Substitutions in a minibinder against a YopX protein domain-containing protein

The target was a YopX protein domain-containing protein from metagenomes: MNNIKFRQAIFLGDEFHHWHYWGFIDGAFIGPETNLSSTSEALKNSQMFTTLLDKNKARIYEGDKVKDWHNDYKAVVVEWDEGWSGFAPFINFTNHHQSDMTEVIGNIYESD

The starting binder had 69 residues: QSESIRIILSPDASDEDTKALKRIAKIMLPYAEEEEEEEEEDGDDEEESARRARKAMRKIRKAMKKLAQ

Computed backbone of the complex, before any changes:
């Protein structure tokens, strides 16, 4: 329902321009952007919503850079772990207690 | 199993893209509907709910990866 969401990085040339948010939104399926991108490119440039919110109630997506006390407040990229079928660095992979102490500070496409 | 979800695609999507994206939506739909109701009110088993979510995410990601090559 509301937990299967994605964001697609939209590039103009080689530069990140903006996000297109897609998936199940308001009872409908919104598809990825495919006018400027092939389906393959759109899917490769899409990041999944982890279903977790950070300490500021921001949605945590795959590819976000996060920090908390577990990683000595160093930035760690949120990544899918095939072995556990979940998003590192979250120990329980949907544990809102850990994410409530986490802060999103950037992502892999929007560098410092 | 709902077959009647609205699917909103890019205005100029090709026929090939439209077919692929409709297939993706149909693969995802059962998992999107599954989490709606009472399991969260059990209140006891975040671990079981998390396990179901992980399983769904794994299947969805495999489907997307296959379509992305």
């Amino acid at each position: 329902m509301n937990n299967i969401k994605f964001r697609q990085a939209i590039f103009l040339g080689d530069e990140f321009h903006h996000w297109h948010y897609w998936g199940f939104i308001d009872g409908a399926f919104i598809g990825p952007e495919t006018n400027l991108s092939s389906t393959s490119e759109a899917l490769k440039n899409s990041q999944m919503f982890t279903t977790l919110l950070d300490k500021n109630k921001a949605r945590i997506y795959e590819g976000d850079k996060v920090k908390d006390w577990h990683n000595d407040y160093k930035a760690v990229v949120v990544e899918w772990d095939e072995g556990w079928s979940g998003f590192a660095p979250f120990i329980n992979f949907t544990n809102h207690h850990q994410s409530d102490m986490t802060e999103v500070i950037g992502n892999i496409y929007e560098s410092d | 199993q709902s077959e009647s979800i609205r699917i909103i695609l890019s205005p100029d999507a090709s026929d090939e893209d439209t077919k692929a994206l409709k297939r993706i939506a149909k693969i995802m739909l059962p998992y999107a509907e599954e989490e709606e109701e009472e399991e969260e009110e059990d209140g006891d088993d975040e671990e079981e709910s998390a396990r179901r979510a992980r399983k769904a995410m794994r299947k969805i990601r495999k489907a997307m990866k296959k379509l992305a090559q």

Nothing was measured in an assay; all structures and effects on binding are model predictions.

The first design, A53M with R54E in the binder's second helix, was predicted to bind about as potently as the starting binder, which remained the running best. Both new side chains packed against target F93, and E54 still met target S85. Lost contacts with target F87 and L43 may have offset the gain.

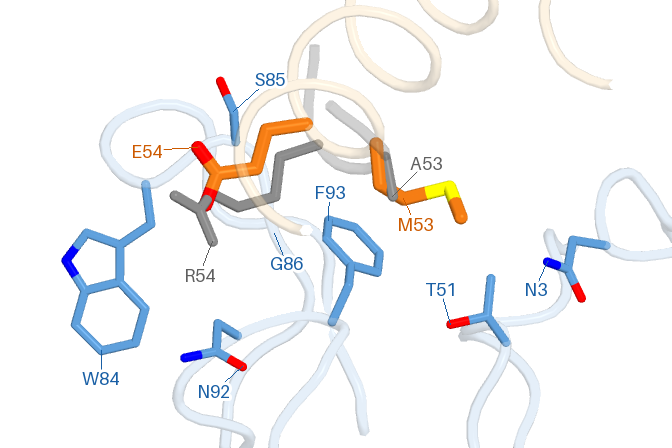
A53M and R54E, with old side chains gray, new ones orange and target residues, including T51, S85 and F93, blue. Each close-up shows one of several predicted models, with close polar atoms joined by dashes; the discussion ignores those that don't recur across predictions.

Once P11V and R54Q were made, the binder was expected to grip more loosely than the running best. Loop position 11 only grazed target N35 as either residue, while position 54 moved from target S85 to F93. Leaving S85 may have been costly, although removing a loop-stiffening proline could also have mattered.

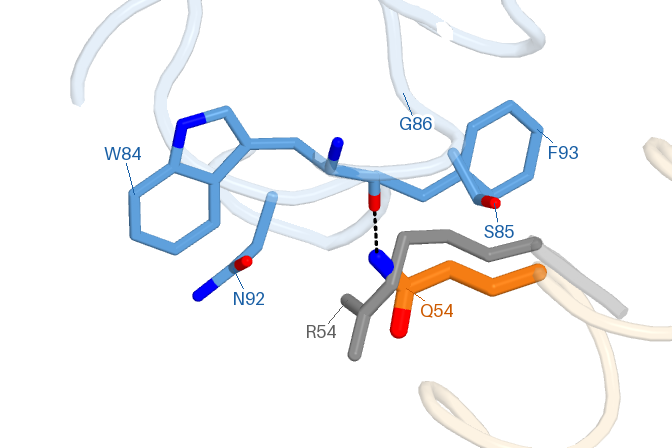
R54Q with target W84, S85 and F93.

Following R6K and R58H, predicted binding was essentially unchanged. Loop position 6 kept its hydrogen bond to target F29, which used only backbone atoms. In the second helix, H58 lost the arginine's hydrogen bond to target S85, suggesting that this bond was dispensable or offset by new packing on target F93.

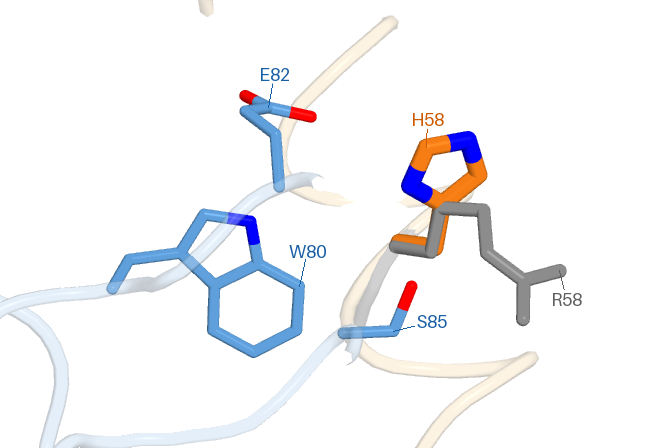
R58H with target W80, E82 and S85.

The design with D17N and L21M, both in the first helix, showed a loss in computed affinity. N17 hydrogen-bonded to target T34 instead of T39, and M21 rested on target G31 instead of P32. Binder S10 lost its bond to the backbone of target T34, so the pair may have disturbed the local polar network.

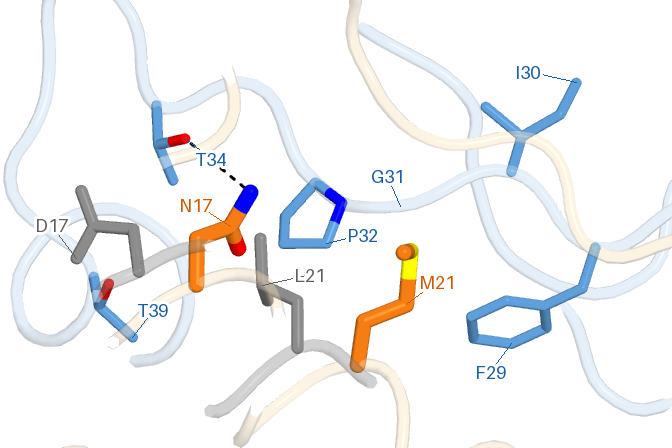
D17N and L21M with target G31, P32, T34 and T39.

R58A with R61G greatly weakened the modelled interaction. In the running best, binder R61 reached from the second helix across target M48 and W80 and formed a salt bridge with target E62. The new complex could not be placed reliably, so removal of these contacts and destabilization of the helix by glycine were only possible explanations.

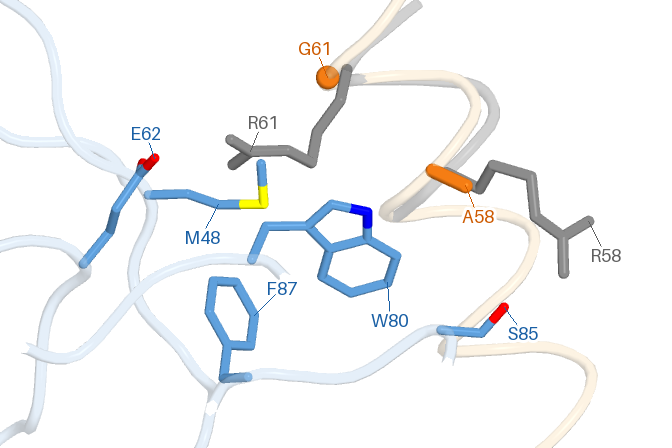
R58A and R61G with target M48, E62, W80 and S85.

R58E with R61G appeared highly detrimental to predicted binding. E58 kept a hydrogen bond to target S85 and lay against target W80, but G61 lost the salt bridge and scarcely reached target M48. As the change shared with the previous design, the glycine was the likelier cause.

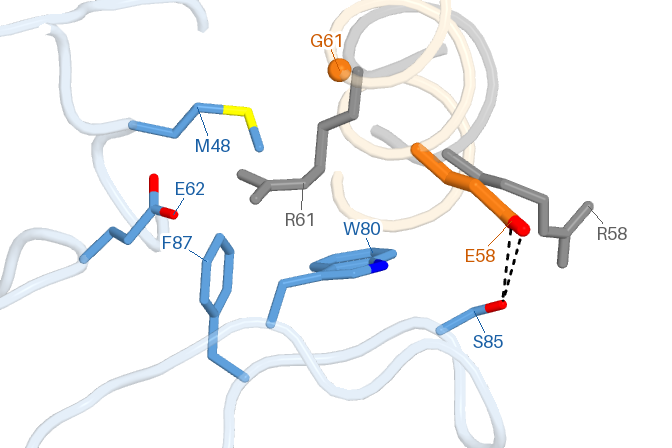
R58E and R61G with target M48, E62, W80 and S85.

L9Y with A25G was predicted to render the binder less potent than the running best. Loop position 9 stayed marginal to the interface, while G25, in the first helix, lacked the methyl group that had met target F29. Binder I8, S10 and L29 also lost contacts, consistent with a wider loosening.

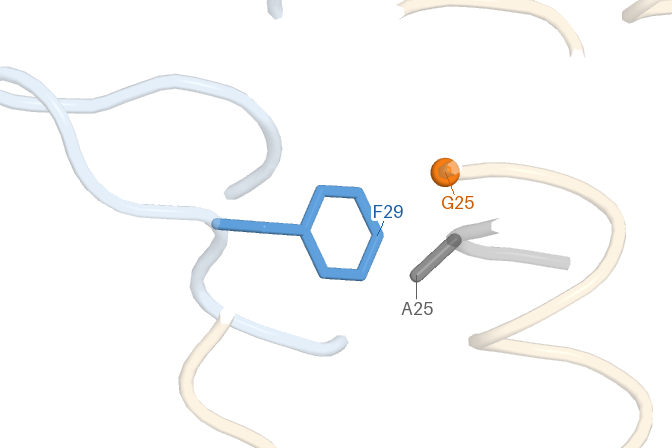
A25G with target F29.

With the loop substitutions Y31A and E33R in place, the modelled grip was looser. Faint contacts with target M1 and I4 disappeared, but these were too light to explain the result convincingly.

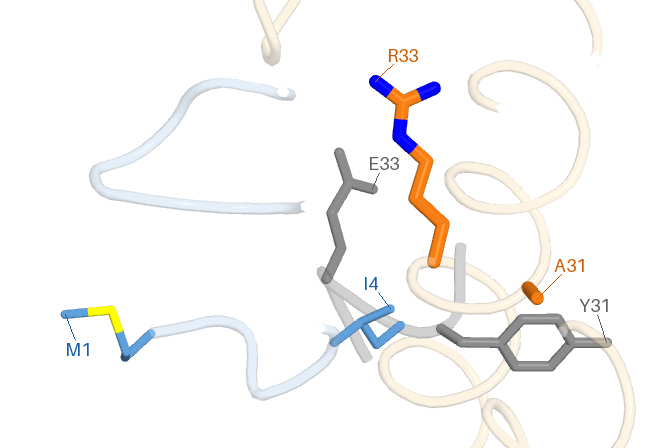
Y31A and E33R with target M1 and I4.

After P11M and A50I, the complex showed about the same predicted binding as the running best. M11 only brushed target N35, as the proline had. I50, in the second helix, gave up the alanine's contact with target T94, which suggested that this contact contributed little.

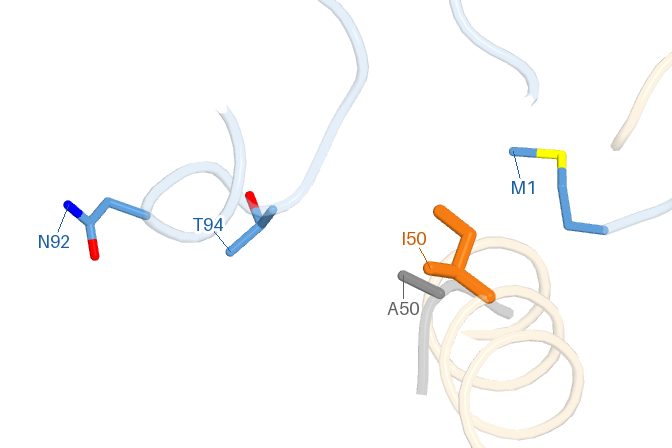
A50I with target M1, N92 and T94.

The design carrying A50Q and L67V gained computed affinity and became the running best. Q50 left target T94 for the fringe of target N95 and H96, and binder E46 gained packing against H96. In the C-terminal loop, V67 settled against target L43, which the leucine had hardly reached. The shorter, branched side chain may have fitted that hydrophobic spot better, but neither substitution was tested alone.

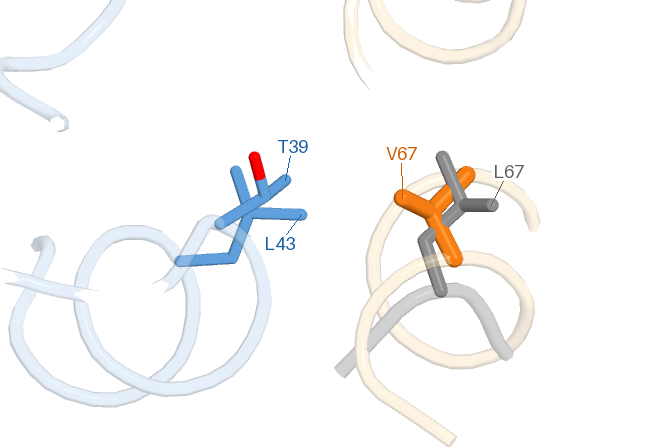
L67V with target T39 and L43.

Adding A53L and A68P strengthened the predicted interaction, and both were carried forward. Where A53 had made no lasting contact, L53 packed against target I4 and T51, plausibly burying more nonpolar surface. P68, in the C-terminal loop, gave up a backbone hydrogen bond to target S40 and packing on target L43 and K44. The contacts pointed toward the leucine, although the two effects were not separated.

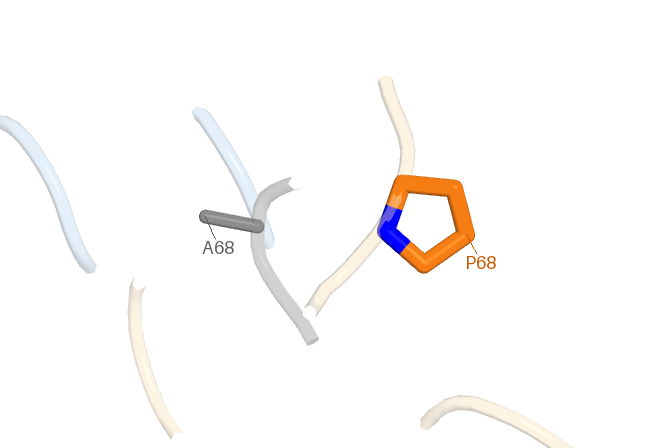
A68P, with the old binder laid onto the new pose and no target residue near enough to draw.

A32Q with R61F appeared strongly detrimental to modelled binding against this new running best. Loop residue Q32 lost the alanine's contacts with target N3 and F24. F61 lay against target M48, W80 and F87 but had no charge to pair with target E62, and the pose shifted. The added aromatic packing apparently did not compensate.

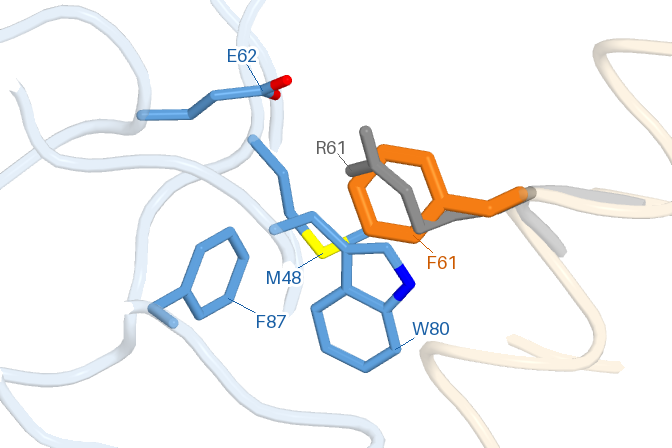
R61F with target M48, E62, W80 and F87.

D17A with Y31F was predicted to make the binder far less potent. A17 could not hydrogen-bond to target T39. Y31, by now packed against target N2 and I4 and bonded through its backbone to target N3 and I4, kept only the I4 packing as phenylalanine. The binder shifted and lost the backbone bond from its R6 to target F29, so either polar group may have helped to position it.

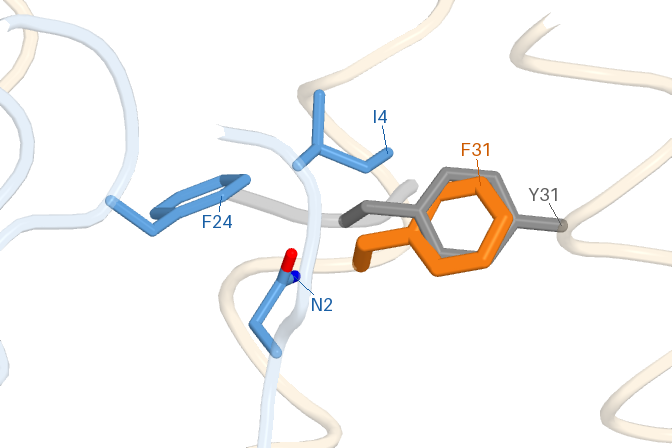
Y31F with target N2, I4 and F24, the old binder laid onto the new pose.

Once I7K and D44Y were introduced, the expected grip was far looser. Loop residue I7 had rested on target F29, whereas the charged lysine found no stable partner. The pose moved, and binder R6 and I8 lost their backbone bonds to F29. Position 44, in the second helix, made no lasting contact as either residue.

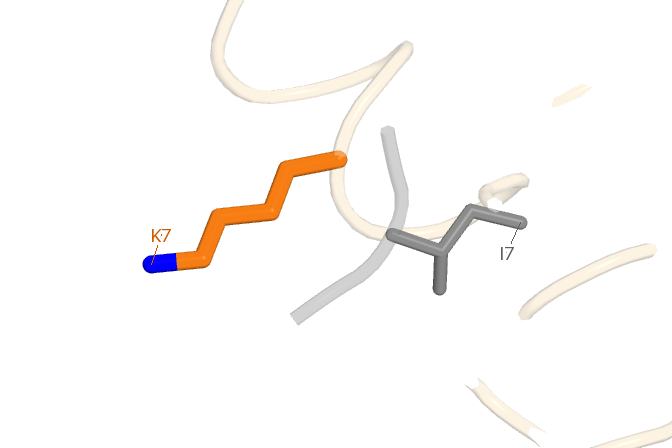
I7K, with the old binder laid onto the new pose and no target residue near enough to draw.

Following A32Q and D44Y, predicted binding was about unchanged, and neither was kept. Here Q32 retained the contacts with target N3 and F24, while Y44 stayed off the interface. Their tolerance implicated R61F and I7K in the earlier losses.

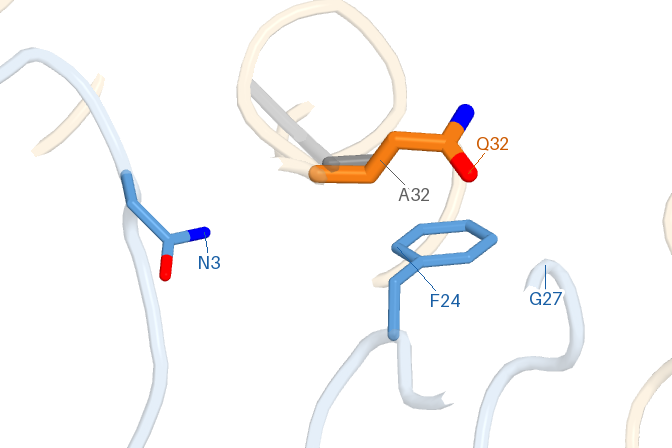
A32Q with target N3, F24 and G27.

The design combining A32E and R61K showed a large loss in computed affinity. K61 preserved the packing and the salt bridge to target E62, but E32 left target N3 and F24, and binder Y31 lost its backbone bonds to the target. A negative charge beside the F24 ring may have dislodged this loop, though a cost from the lysine was not excluded.

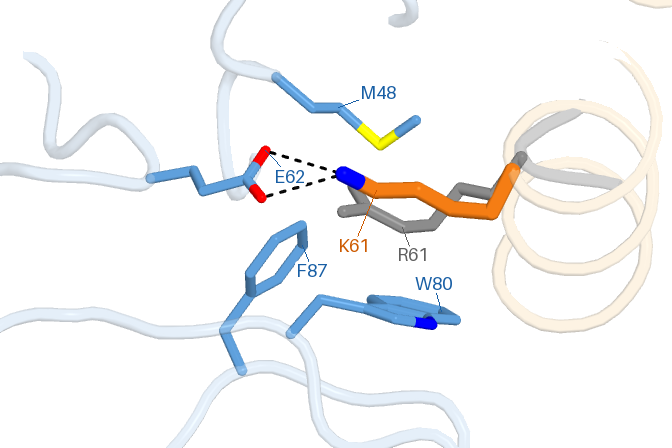
R61K with target M48, E62 and W80.

E46H with M64I, both in the second helix, left the modelled interaction much as it was, and the running best stood. H46 lost only a glancing contact with target H96. I64 covered target F6 and L43 as the methionine had, suggesting that either hydrophobic side chain served.

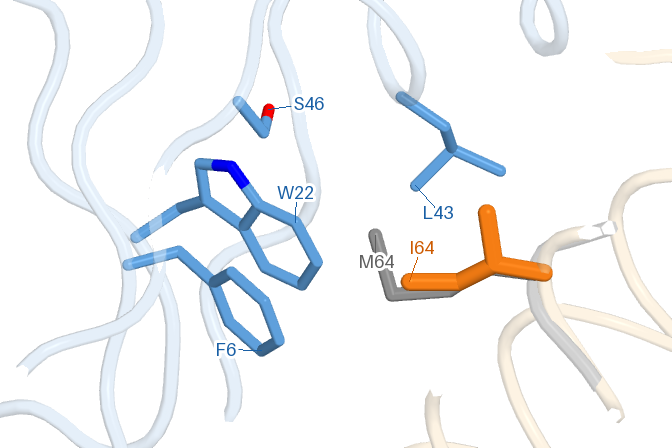
M64I with target F6, W22 and L43.

S10G with R61M appeared detrimental to predicted binding. Loop residue G10 lost the serine's hydrogen bonds to target T34. M61 packed against target M48, W80 and F87 without the salt bridge. Either polar loss could have accounted for the decline.

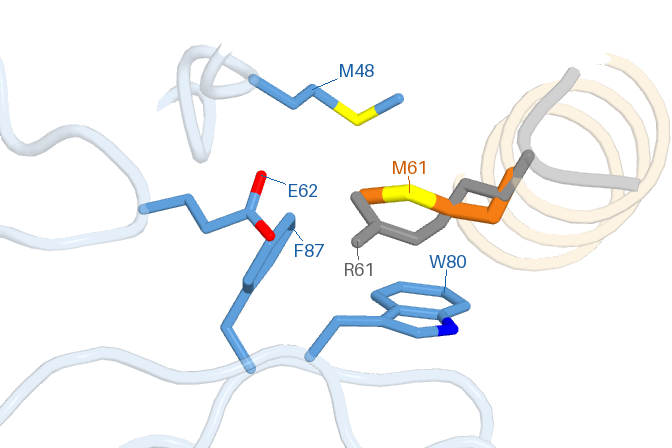
R61M with target M48, E62, W80 and F87.

Y31F with R61F was predicted to leave the binder far less potent than the running best. F31 only skimmed target I4, and F61 left target W80 and E62 for F6 and S46, retaining target M48. The pose shifted, as in each earlier design carrying either substitution, suggesting that the original residues helped to hold its orientation.

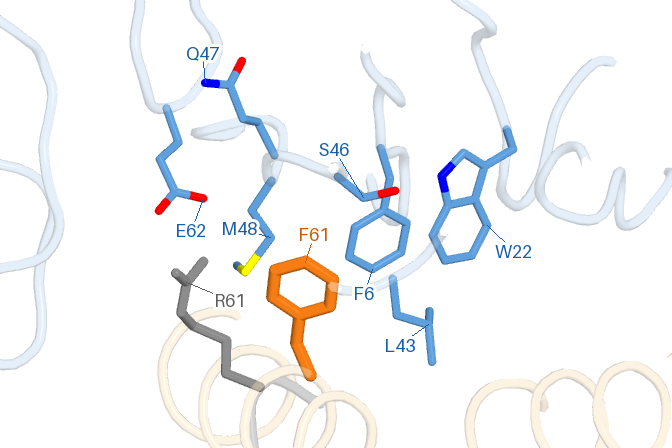
R61F with target F6, S46, M48 and E62.

The best design overall carried A50Q, A53L, L67V and A68P, and was predicted, with a confidently modelled interface, to bind far better than the start. Its sequence was: QSESIRIILSPDASDEDTKALKRIAKIMLPYAEEEEEEEEEDGDDEEESQRRLRKAMRKIRKAMKKVPQ

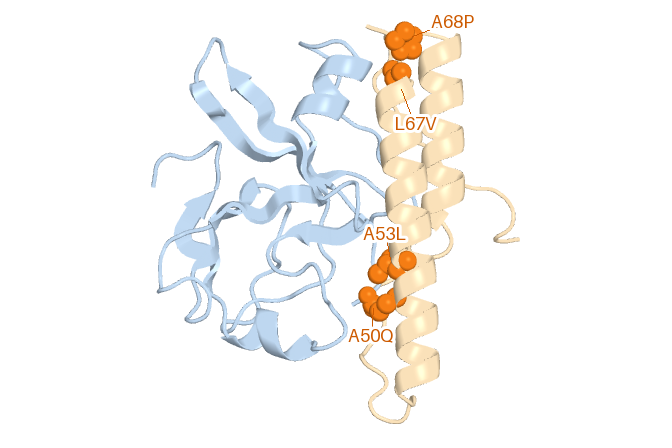
The final complex, with the target pale blue, the binder pale orange and the side chains of A50Q, A53L, L67V and A68P as orange spheres.

The predictions favored a binder with broad hydrophobic contact and well-placed polar anchors. Binder I7, A25 and M28 covered target F29, the latter two also meeting target F24, while the backbone of binder R6 and I8 paired with target F29 and G31. Binder M57 and I60 lay against target M48, and position 64 accepted methionine or isoleucine against target F6 and L43. The predicted gains came in pairs: L53, reaching target I4 and T51, with P68, and V67, against target L43, with Q50.

Among polar residues, the predictions favored arginine at binder position 61, which combined packing on target M48 and W80 with a salt bridge to target E62. They also favored keeping S10 at target T34, D17 at target T39 and Y31 along the target's N-terminus. They argued against glycine or phenylalanine at binder position 61 and lysine at 7, and more tentatively against phenylalanine at 31, glutamate at 32 and glycine at 10 or 25. Because every design changed two residues, each preference at a single position remained an inference.